The target was the Lon protease-like protein from Nonomuraea.

Target sequence: MVSWVFAAERSSVDGARHATRDRLARWGLHHRIAAAESLVGELVEAAVGTCDRFRLTLTTEDGLLRGEVERLDPVPSRPDRRAHHLLARLACCWGDAATPEGAADWFELPASGSIHA

Starting nanobody, numbered sequentially: QVQLQESGGGLVQAGGSLRLSCAASGNISSIKSTGWYRQAPGKEREFVAAIKVTGNTFYADSVKGRFTISRDNAKNTVYLQMNSLKPEDTAVYYCASNGRLYWGQGTQVTVSS

Computed backbone of the complex, before any changes:
């Protein structure tokens, strides 16, 4: 399990993607880097403008890679019209969870194996 | 609340087949995905396969080409067809829904050589 906190700015999207790539490489999950990077990017882009900071958490458990983006210090709300195109195609499951600070959005991918449409 | 009940486990010889069932009840409209996990004695639980309500399927490398996950919406049941079984497939098999939010109680699969 590893976490990073970022400012919820557009420039942090690339930072979160790089952190994801580097961590998965260290975990030997090379086959999942492209999918996980893209899913992290989608969740972080949705967080920009809705909070001051976000926390990215990556976890491996039960043969799954899990990514979570938790919005910290939420700003006055705007309509949540997040696109879920990549989540619907790539993640084996995804959803949201309440936290003390607000909400986290998460995805799960098999740590290895295949993805079929 | 969602309740999951596995069935279909048993003893089978290597090379044989079994079909596991995961019947769902309760708030079934909230289910986005259902997956199978397994745990052998003294080992960590591992992912086996998952199916989303959209029909997308996912498999661990260790079972790819041998196991098939499917869903019968009329029965609210997810199946795991296990073919070409190996002694290494011996484990308690659990179904889980919405990631790992809801779990069944497990069904034992034993593959003898």
């Amino acid at each position: 399990m590893v976490s990073w906190v970022f400012a919820a700015e557009r420039s942090s999207v690339d930072g979160a993607r790089h952190a994801t790539r580097d961590r998965l490489a260290r975990w030997g999950l090379h086959h999942r880097i492209a999918a996980a990077e893209s899913l992290v990017g989608e969740l972080v882009e949705a967080a920009v403008g809705t909070c001051d900071r976000f926390r990215l958490t990556l976890t491996t458990e039960d043969g799954l890679l899990r990514g979570e983006v938790e919005r910290l210090d939420p700003v006055p709300s705007r309509p949540d019209r997040r696109a879920h195109h990549l989540l619907a195609r790539l993640a084996c499951c995804w959803g949201d969870a309440a936290t003390p600070e607000g909400a986290a959005d998460w995805f799960e991918l098999p740590a290895s194996g295949s993805i079929h449409a | 609340q969602v309740q999951l009940q596995e069935s279909g486990g048993g003893l089978v010889q290597a090379g044989g087949s079994l079909r596991l069932s995961c019947a769902a009840s309760g708030n079934i409209s909230s289910i986005k995905s259902t997956g199978w996990y397994r745990q052998a004695p003294g080992k960590e639980r591992e992912f086996v396969a998952a199916i989303k309500v959209t029909g997308n399927t996912f498999y661990a490398d260790s079972v790819k080409g041998r196991f098939t996950i499917s869903r019968d919406n009329a029965k609210n049941t997810v199946y795991l067809q296990m073919n070409s079984l190996k002694p290494e497939d011996t484990a308690v098999y659990y179904c889980a829904s919405n990631g790992r939010l809801y779990w069944g109680q497990g069904t034992q699969v034993t593959v003898s050589s």

All structures and binding outcomes described here were computed, not measured.

## Step 1: Positions 57 and 59

Binder Thr57 to Ile and Tyr59 to Trp — predicted call: no difference. In CDR2, Ile57 gained a backbone hydrogen bond to target His116, while Trp59 kept the one to target Ser114 and lay against both residues. The added contacts brought no evident benefit, and the starting design was kept.

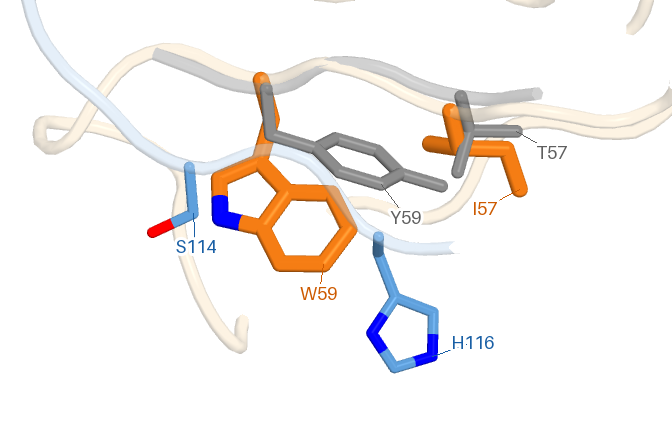
Tyr59 to Trp and Thr57 to Ile near target Ser114 and His116, with old side chains gray, new ones orange and target residues blue. In every panel, a dashed line is a polar contact in that particular model; the text counts only contacts that most of the models share.

## Step 2: Positions 56 and 59

If Asn56 to Ser and Tyr59 to Lys were introduced, binding was predicted to stay about the same. Both residues at 56 only grazed the target. Lys59 preserved the bond to target Ser114, a backbone interaction that probably needed no particular side chain. Neither mutation was kept.

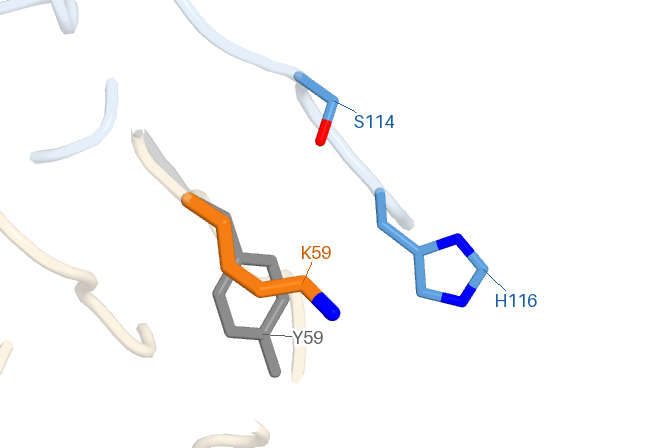
Tyr59 to Lys beside target Ser114 and His116.

## Step 3: Positions 98 and 99

Bottom line on Asn98 to Arg and Gly99 to Trp: much poorer predicted binding. The original CDR3 residues only brushed the target around Cys93 and Trp106. Two large replacements may have crowded that spot, but the variant gave no reliable pose to confirm this.

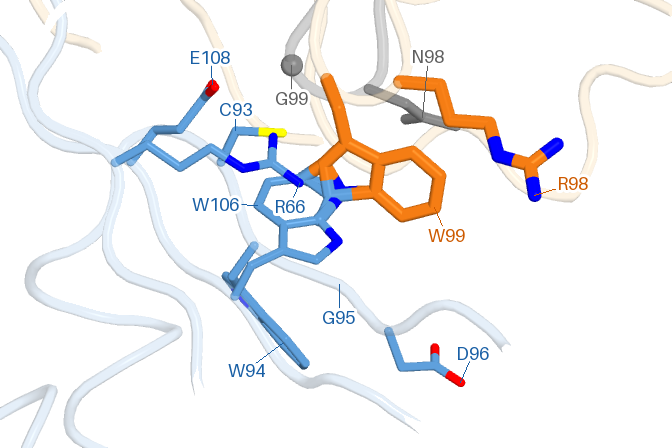
Gly99 to Trp and Asn98 to Arg near target Cys93, Trp106 and Glu108.

## Step 4: Positions 52 and 59

Provided Lys52 to Asn and Tyr59 to Phe were present, the binder's hold was expected to tighten. Asn52 lost lysine's hydrogen bond to the backbone of target Leu87, kept those to Ala88 and Ala91, and traded contact with Cys92 for Trp94. Binder Val53 also met Trp94, and binder Thr54 and Asn56 bonded to the Ala88 backbone. The shorter amide may have let CDR2 settle closer, although Phe59 also added contact with target His116. Both mutations were carried forward.

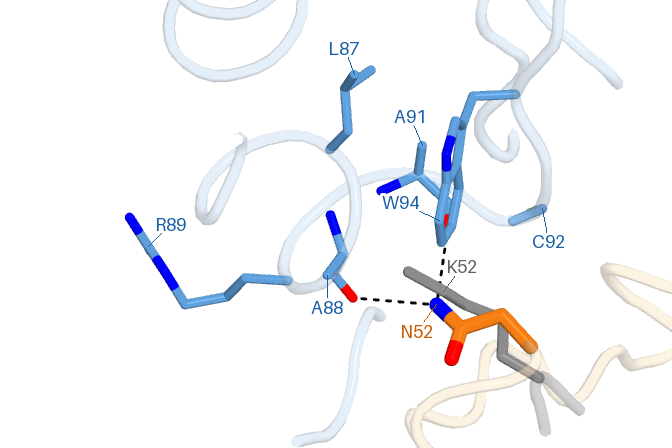
Lys52 to Asn among target Leu87, Ala88, Ala91, Cys92 and Trp94.

## Step 5: Positions 54 and 101

Thr54 to Asp and Leu101 to Glu — computed call: better. Asp54 stayed against target Ala88 but lost threonine's hydrogen bond, and CDR3 position 101 made no lasting contact before or after. The contacts did not explain the gain. This became the best design so far.

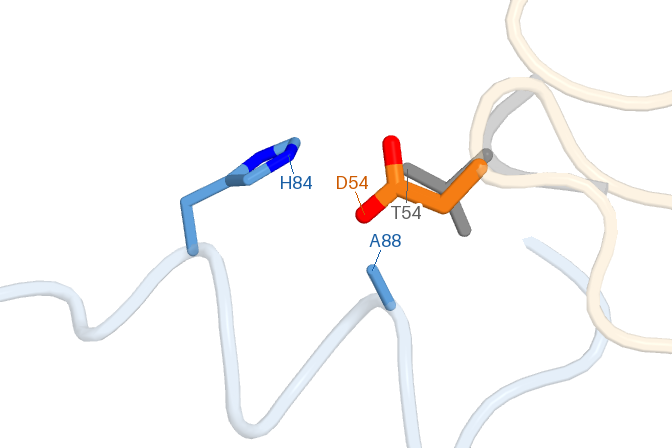
Thr54 to Asp near target His84 and Ala88.

## Step 6: Positions 52, 54 and 59

If the binder took Asn52 to Gln, Asp54 to Val and Phe59 to Tyr, binding was predicted to weaken sharply. Gln52 reproduced asparagine's contacts, and Tyr59 restored the bond to target Ser114, which had lapsed in the best design so far. However, binder Val53 left target Trp94 and position 54 left Ala88. The longer amide or the lost charge may have displaced the loop.

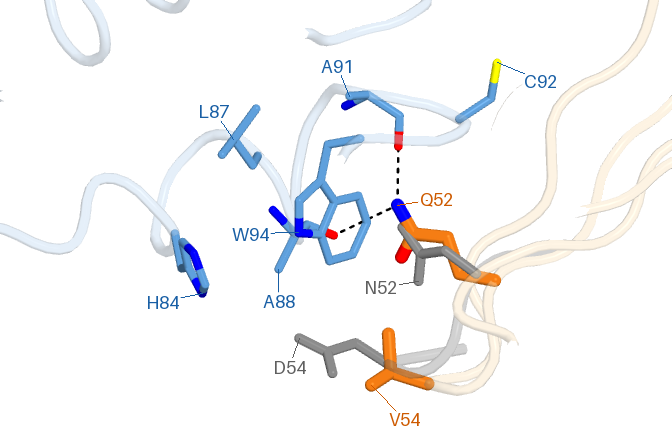
Asn52 to Gln and Asp54 to Val near target Ala88, Ala91 and Trp94.

## Step 7: Positions 52 and 54

Bottom line on Asn52 to Ser and Asp54 to Leu: poorer modelled binding. Leu54 still touched target Ala88, but Ser52 lost the bonds to the Ala88 and Ala91 backbone, and neither it nor Val53 held target Trp94. Serine was probably too short to anchor the loop.

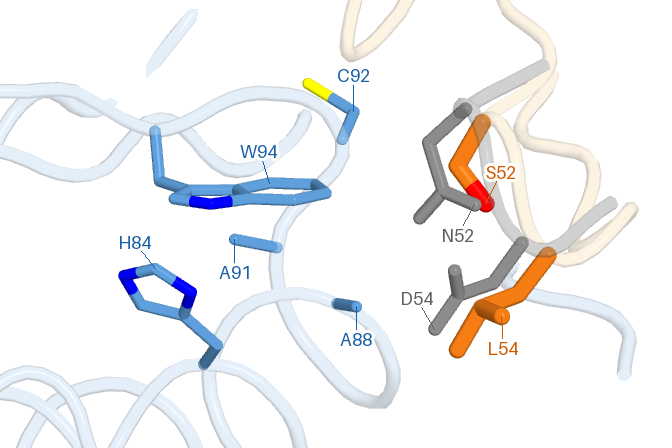
Asn52 to Ser and Asp54 to Leu near target Ala88, Ala91 and Trp94.

## Step 8: Positions 33, 56 and 100

With Ser33 to Ala, Asn56 to Asp and Arg100 to Leu present, the hold was expected to loosen greatly. No dependable pose emerged. Arg100 in CDR3 had formed salt bridges with target Glu61, Asp62 and Glu108, which leucine could not replace. That loss was a plausible cause, though Ser33 and Asn56 had also bonded to the target backbone, at Cys92 and Ala88 respectively.

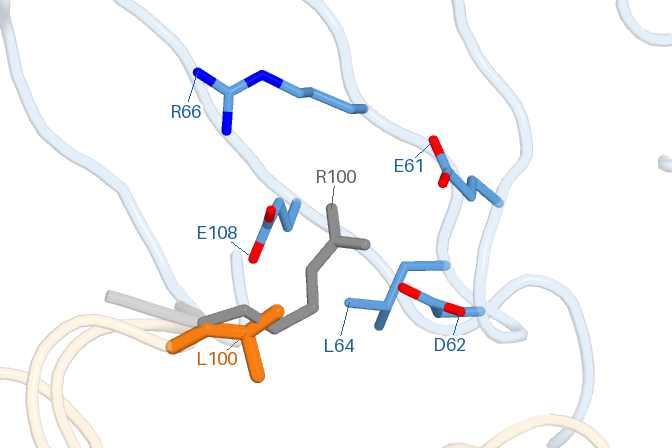
Arg100 to Leu among target Glu61, Asp62, Leu64, Arg66 and Glu108.

## Step 9: Positions 32, 33 and 58

Lys32 to Val, Ser33 to Val and Phe58 to Lys — predicted call: far worse. The variant could not be placed with confidence. In CDR1, Lys32 and Ser33 had touched target Trp94 and Cys93. Phe58 in CDR2 had covered target Leu90, Ala91, Cys92 and Pro110, a nonpolar patch probably ill suited to a charged lysine.

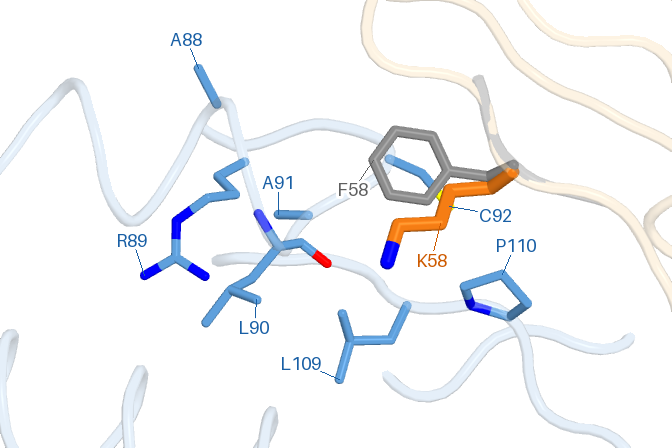
Phe58 to Lys, laid onto the earlier design's pose, near target Leu90, Ala91, Cys92 and Pro110.

## Step 10: Positions 58 and 59

If Phe58 to Asp and Phe59 to Gln were introduced, computed binding weakened greatly. Asp58 retained target Cys92 and Pro110 but lost Leu90 and Ala91, while Gln59 found no stable partner. Binder Ser33 lost its hydrogen bond, and Asn52 and Val53 left target Trp94. A small carboxylate was probably a poor substitute for a ring on this hydrophobic surface.

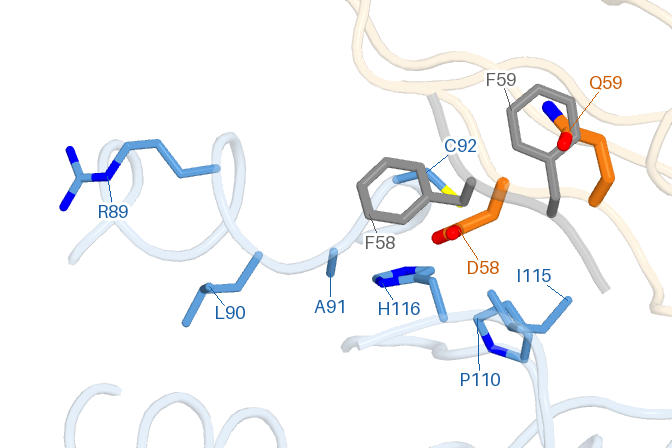
Phe58 to Asp and Phe59 to Gln near target Leu90, Cys92, Pro110 and His116.

## Step 11: Positions 33 and 100

Bottom line on Ser33 to Gly and Arg100 to Lys: poorer predicted binding. Gly33 lost the bond to target Cys92. Lys100 bridged only to target Asp62, giving up Glu61, Glu108 and the contact with Leu64. This suggested that arginine's broad guanidinium group spanned the acidic cluster in a way lysine's amine could not.

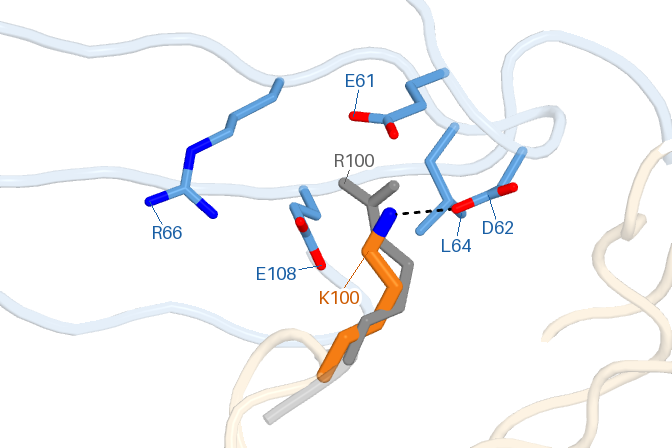
Arg100 to Lys among target Glu61, Asp62, Leu64 and Glu108.

## Step 12: Positions 54 and 99

Provided Asp54 to Phe and Gly99 to Asn were present, the modelled hold loosened. Phe54 added contact with target Trp94, and Asn99 bonded to target Arg66 and rested on Trp106. Binder Arg100, however, came off target Leu64. That shift, or the removal of Asp54's charge, may have outweighed the new contacts.

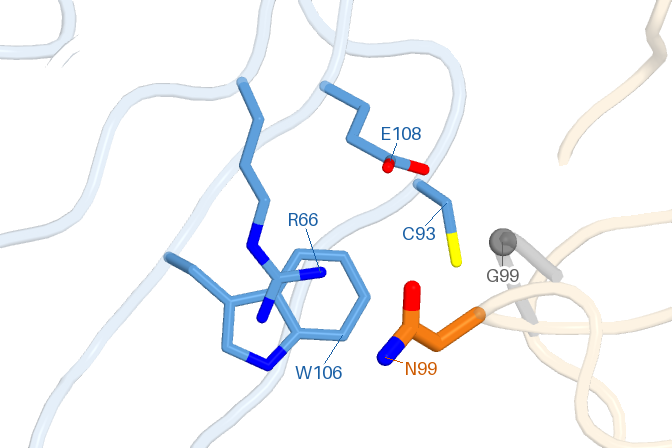
Gly99 to Asn near target Arg66, Cys93, Trp106 and Glu108.

## Step 13: Positions 53 and 58

Val53 to Ala and Phe58 to Leu — computed call: far worse. No trustworthy pose was found. Both mutations shrank hydrophobic side chains, one formerly on target Trp94 and the other on the patch around Leu90 and Pro110. Size and shape may have mattered as well as nonpolar character.

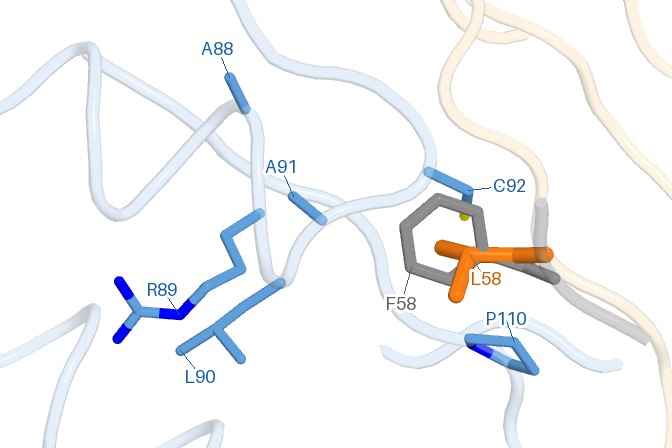
Phe58 to Leu near target Leu90, Ala91, Cys92 and Pro110.

## Step 14: Positions 54, 58 and 100

If Asp54 to Glu, Phe58 to Tyr and Arg100 to Asn were introduced, binding was predicted to fall steeply. The pose was uncertain. Neutral Asn100 could not form arginine's salt bridges, and Tyr58 may have brought a hydroxyl onto the target's nonpolar patch, but the three effects could not be separated.

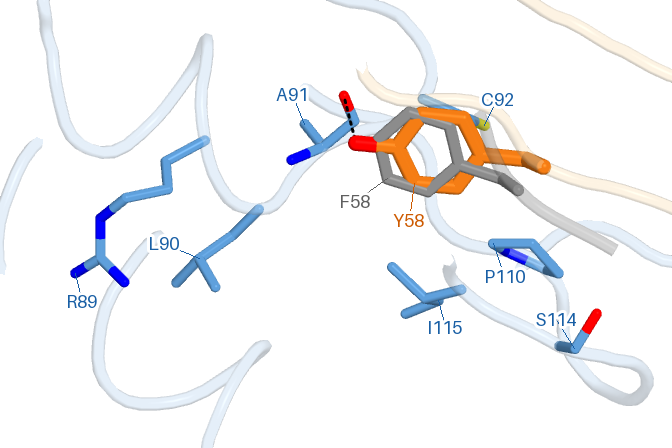
Phe58 to Tyr near target Leu90, Cys92, Pro110 and Ile115.

## Step 15: Positions 33, 52 and 53

Bottom line on Ser33 to Val, Asn52 to Lys and Val53 to Phe: poorer computed binding. Val33 lost the bond to target Cys92. Lys52 kept its bonds to the target backbone, but neither it nor Phe53 held Trp94. Binder Asp54 and Asn56 lost their interactions with target Ala88, and Phe58 left Leu90. The larger residues may have unseated CDR2, despite a new bond from binder Lys32 to the Trp94 backbone.

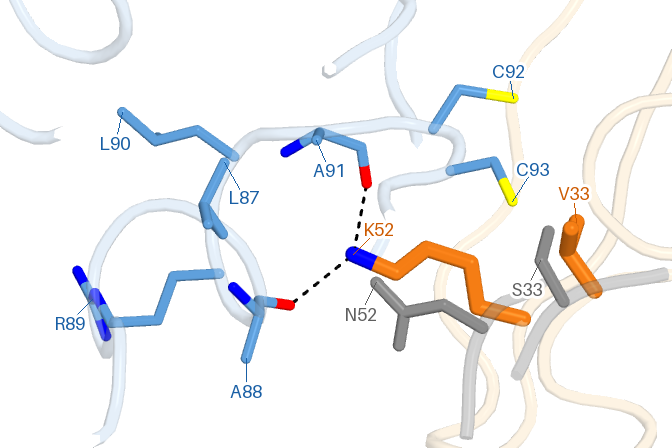
Asn52 to Lys and Ser33 to Val near target Ala88, Ala91, Cys92 and Cys93.

## Step 16: Positions 33, 59 and 98

With Ser33 to Ile, Phe59 to Tyr and Asn98 to Ser present, the hold was expected to tighten. Tyr59 regained the backbone bond to target Ser114, while Ile33 made no persistent contact and Ser98 only skimmed the surface. Binder Ala50 and Asn52 now met target Cys92, and framework Trp103 met target Asp62. The gain may have reflected a closer overall fit, with no single mutation isolated. All three were carried forward.

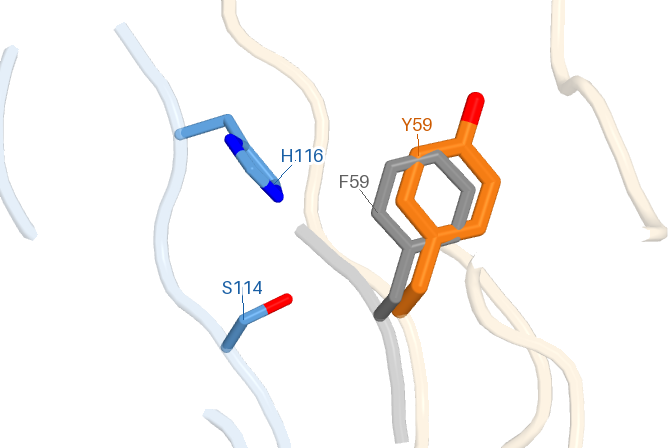
Phe59 to Tyr beside target Ser114 and His116.

## Step 17: Positions 57 and 58

Thr57 to Tyr and Phe58 to Val — predicted call: far worse. No credible pose resulted. Thr57 had shared a backbone bond with target His116, and Phe58 had spanned the nonpolar patch out to target Ile115. Valine was probably too small to cover it, though Tyr57 may also have interfered.

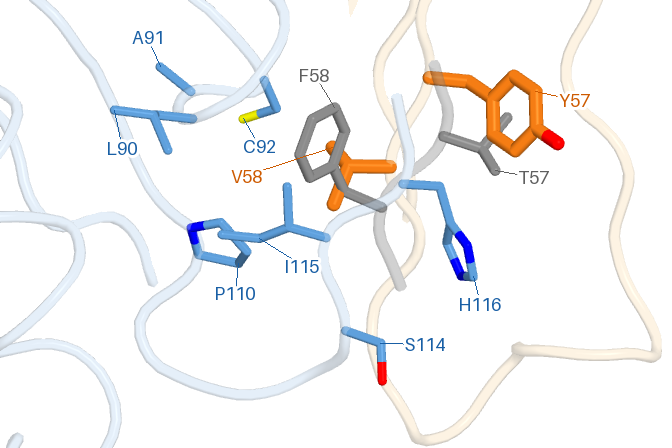
Phe58 to Val and Thr57 to Tyr near target Leu90, Pro110, Ile115 and His116.

## The resulting design

The best design overall came from step 16 and was predicted to bind far better than the starting nanobody, with a confidently modelled interface. It carried Ser33 to Ile, Lys52 to Asn, Thr54 to Asp, Asn98 to Ser and Leu101 to Glu, with position 59 back at tyrosine.

Final sequence: QVQLQESGGGLVQAGGSLRLSCAASGNISSIKITGWYRQAPGKEREFVAAINVDGNTFYADSVKGRFTISRDNAKNTVYLQMNSLKPEDTAVYYCASSGREYWGQGTQVTVSS

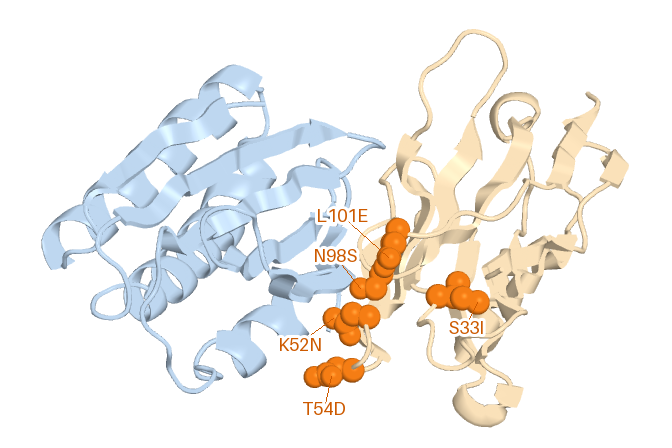
The final complex, with the target pale blue, the binder pale orange and side chains that differ from the start as orange spheres.

The predictions favored three binder anchors: Phe58 on the target's hydrophobic patch around Leu90 and Pro110, Arg100 across target Glu61, Asp62 and Glu108, and the compact amide of Asn52 on the backbone of target Ala88 and Ala91, with neighboring Val53 against Trp94. Every variant replacing one of these did worse, although always alongside other mutations. Framework Tyr37, Arg45 and Phe47 engaged the target around Asp62 and were never varied.

The models also favored keeping binder Asp54 and Glu101, for reasons the contacts left unclear. Position 59 tolerated varied side chains, and Ser33's hydrogen bond was dispensable. The changes to avoid, on these predictions, were charged or smaller residues at 58, longer or shorter ones at 52, loss of arginine at 100 and probably added bulk at Gly99.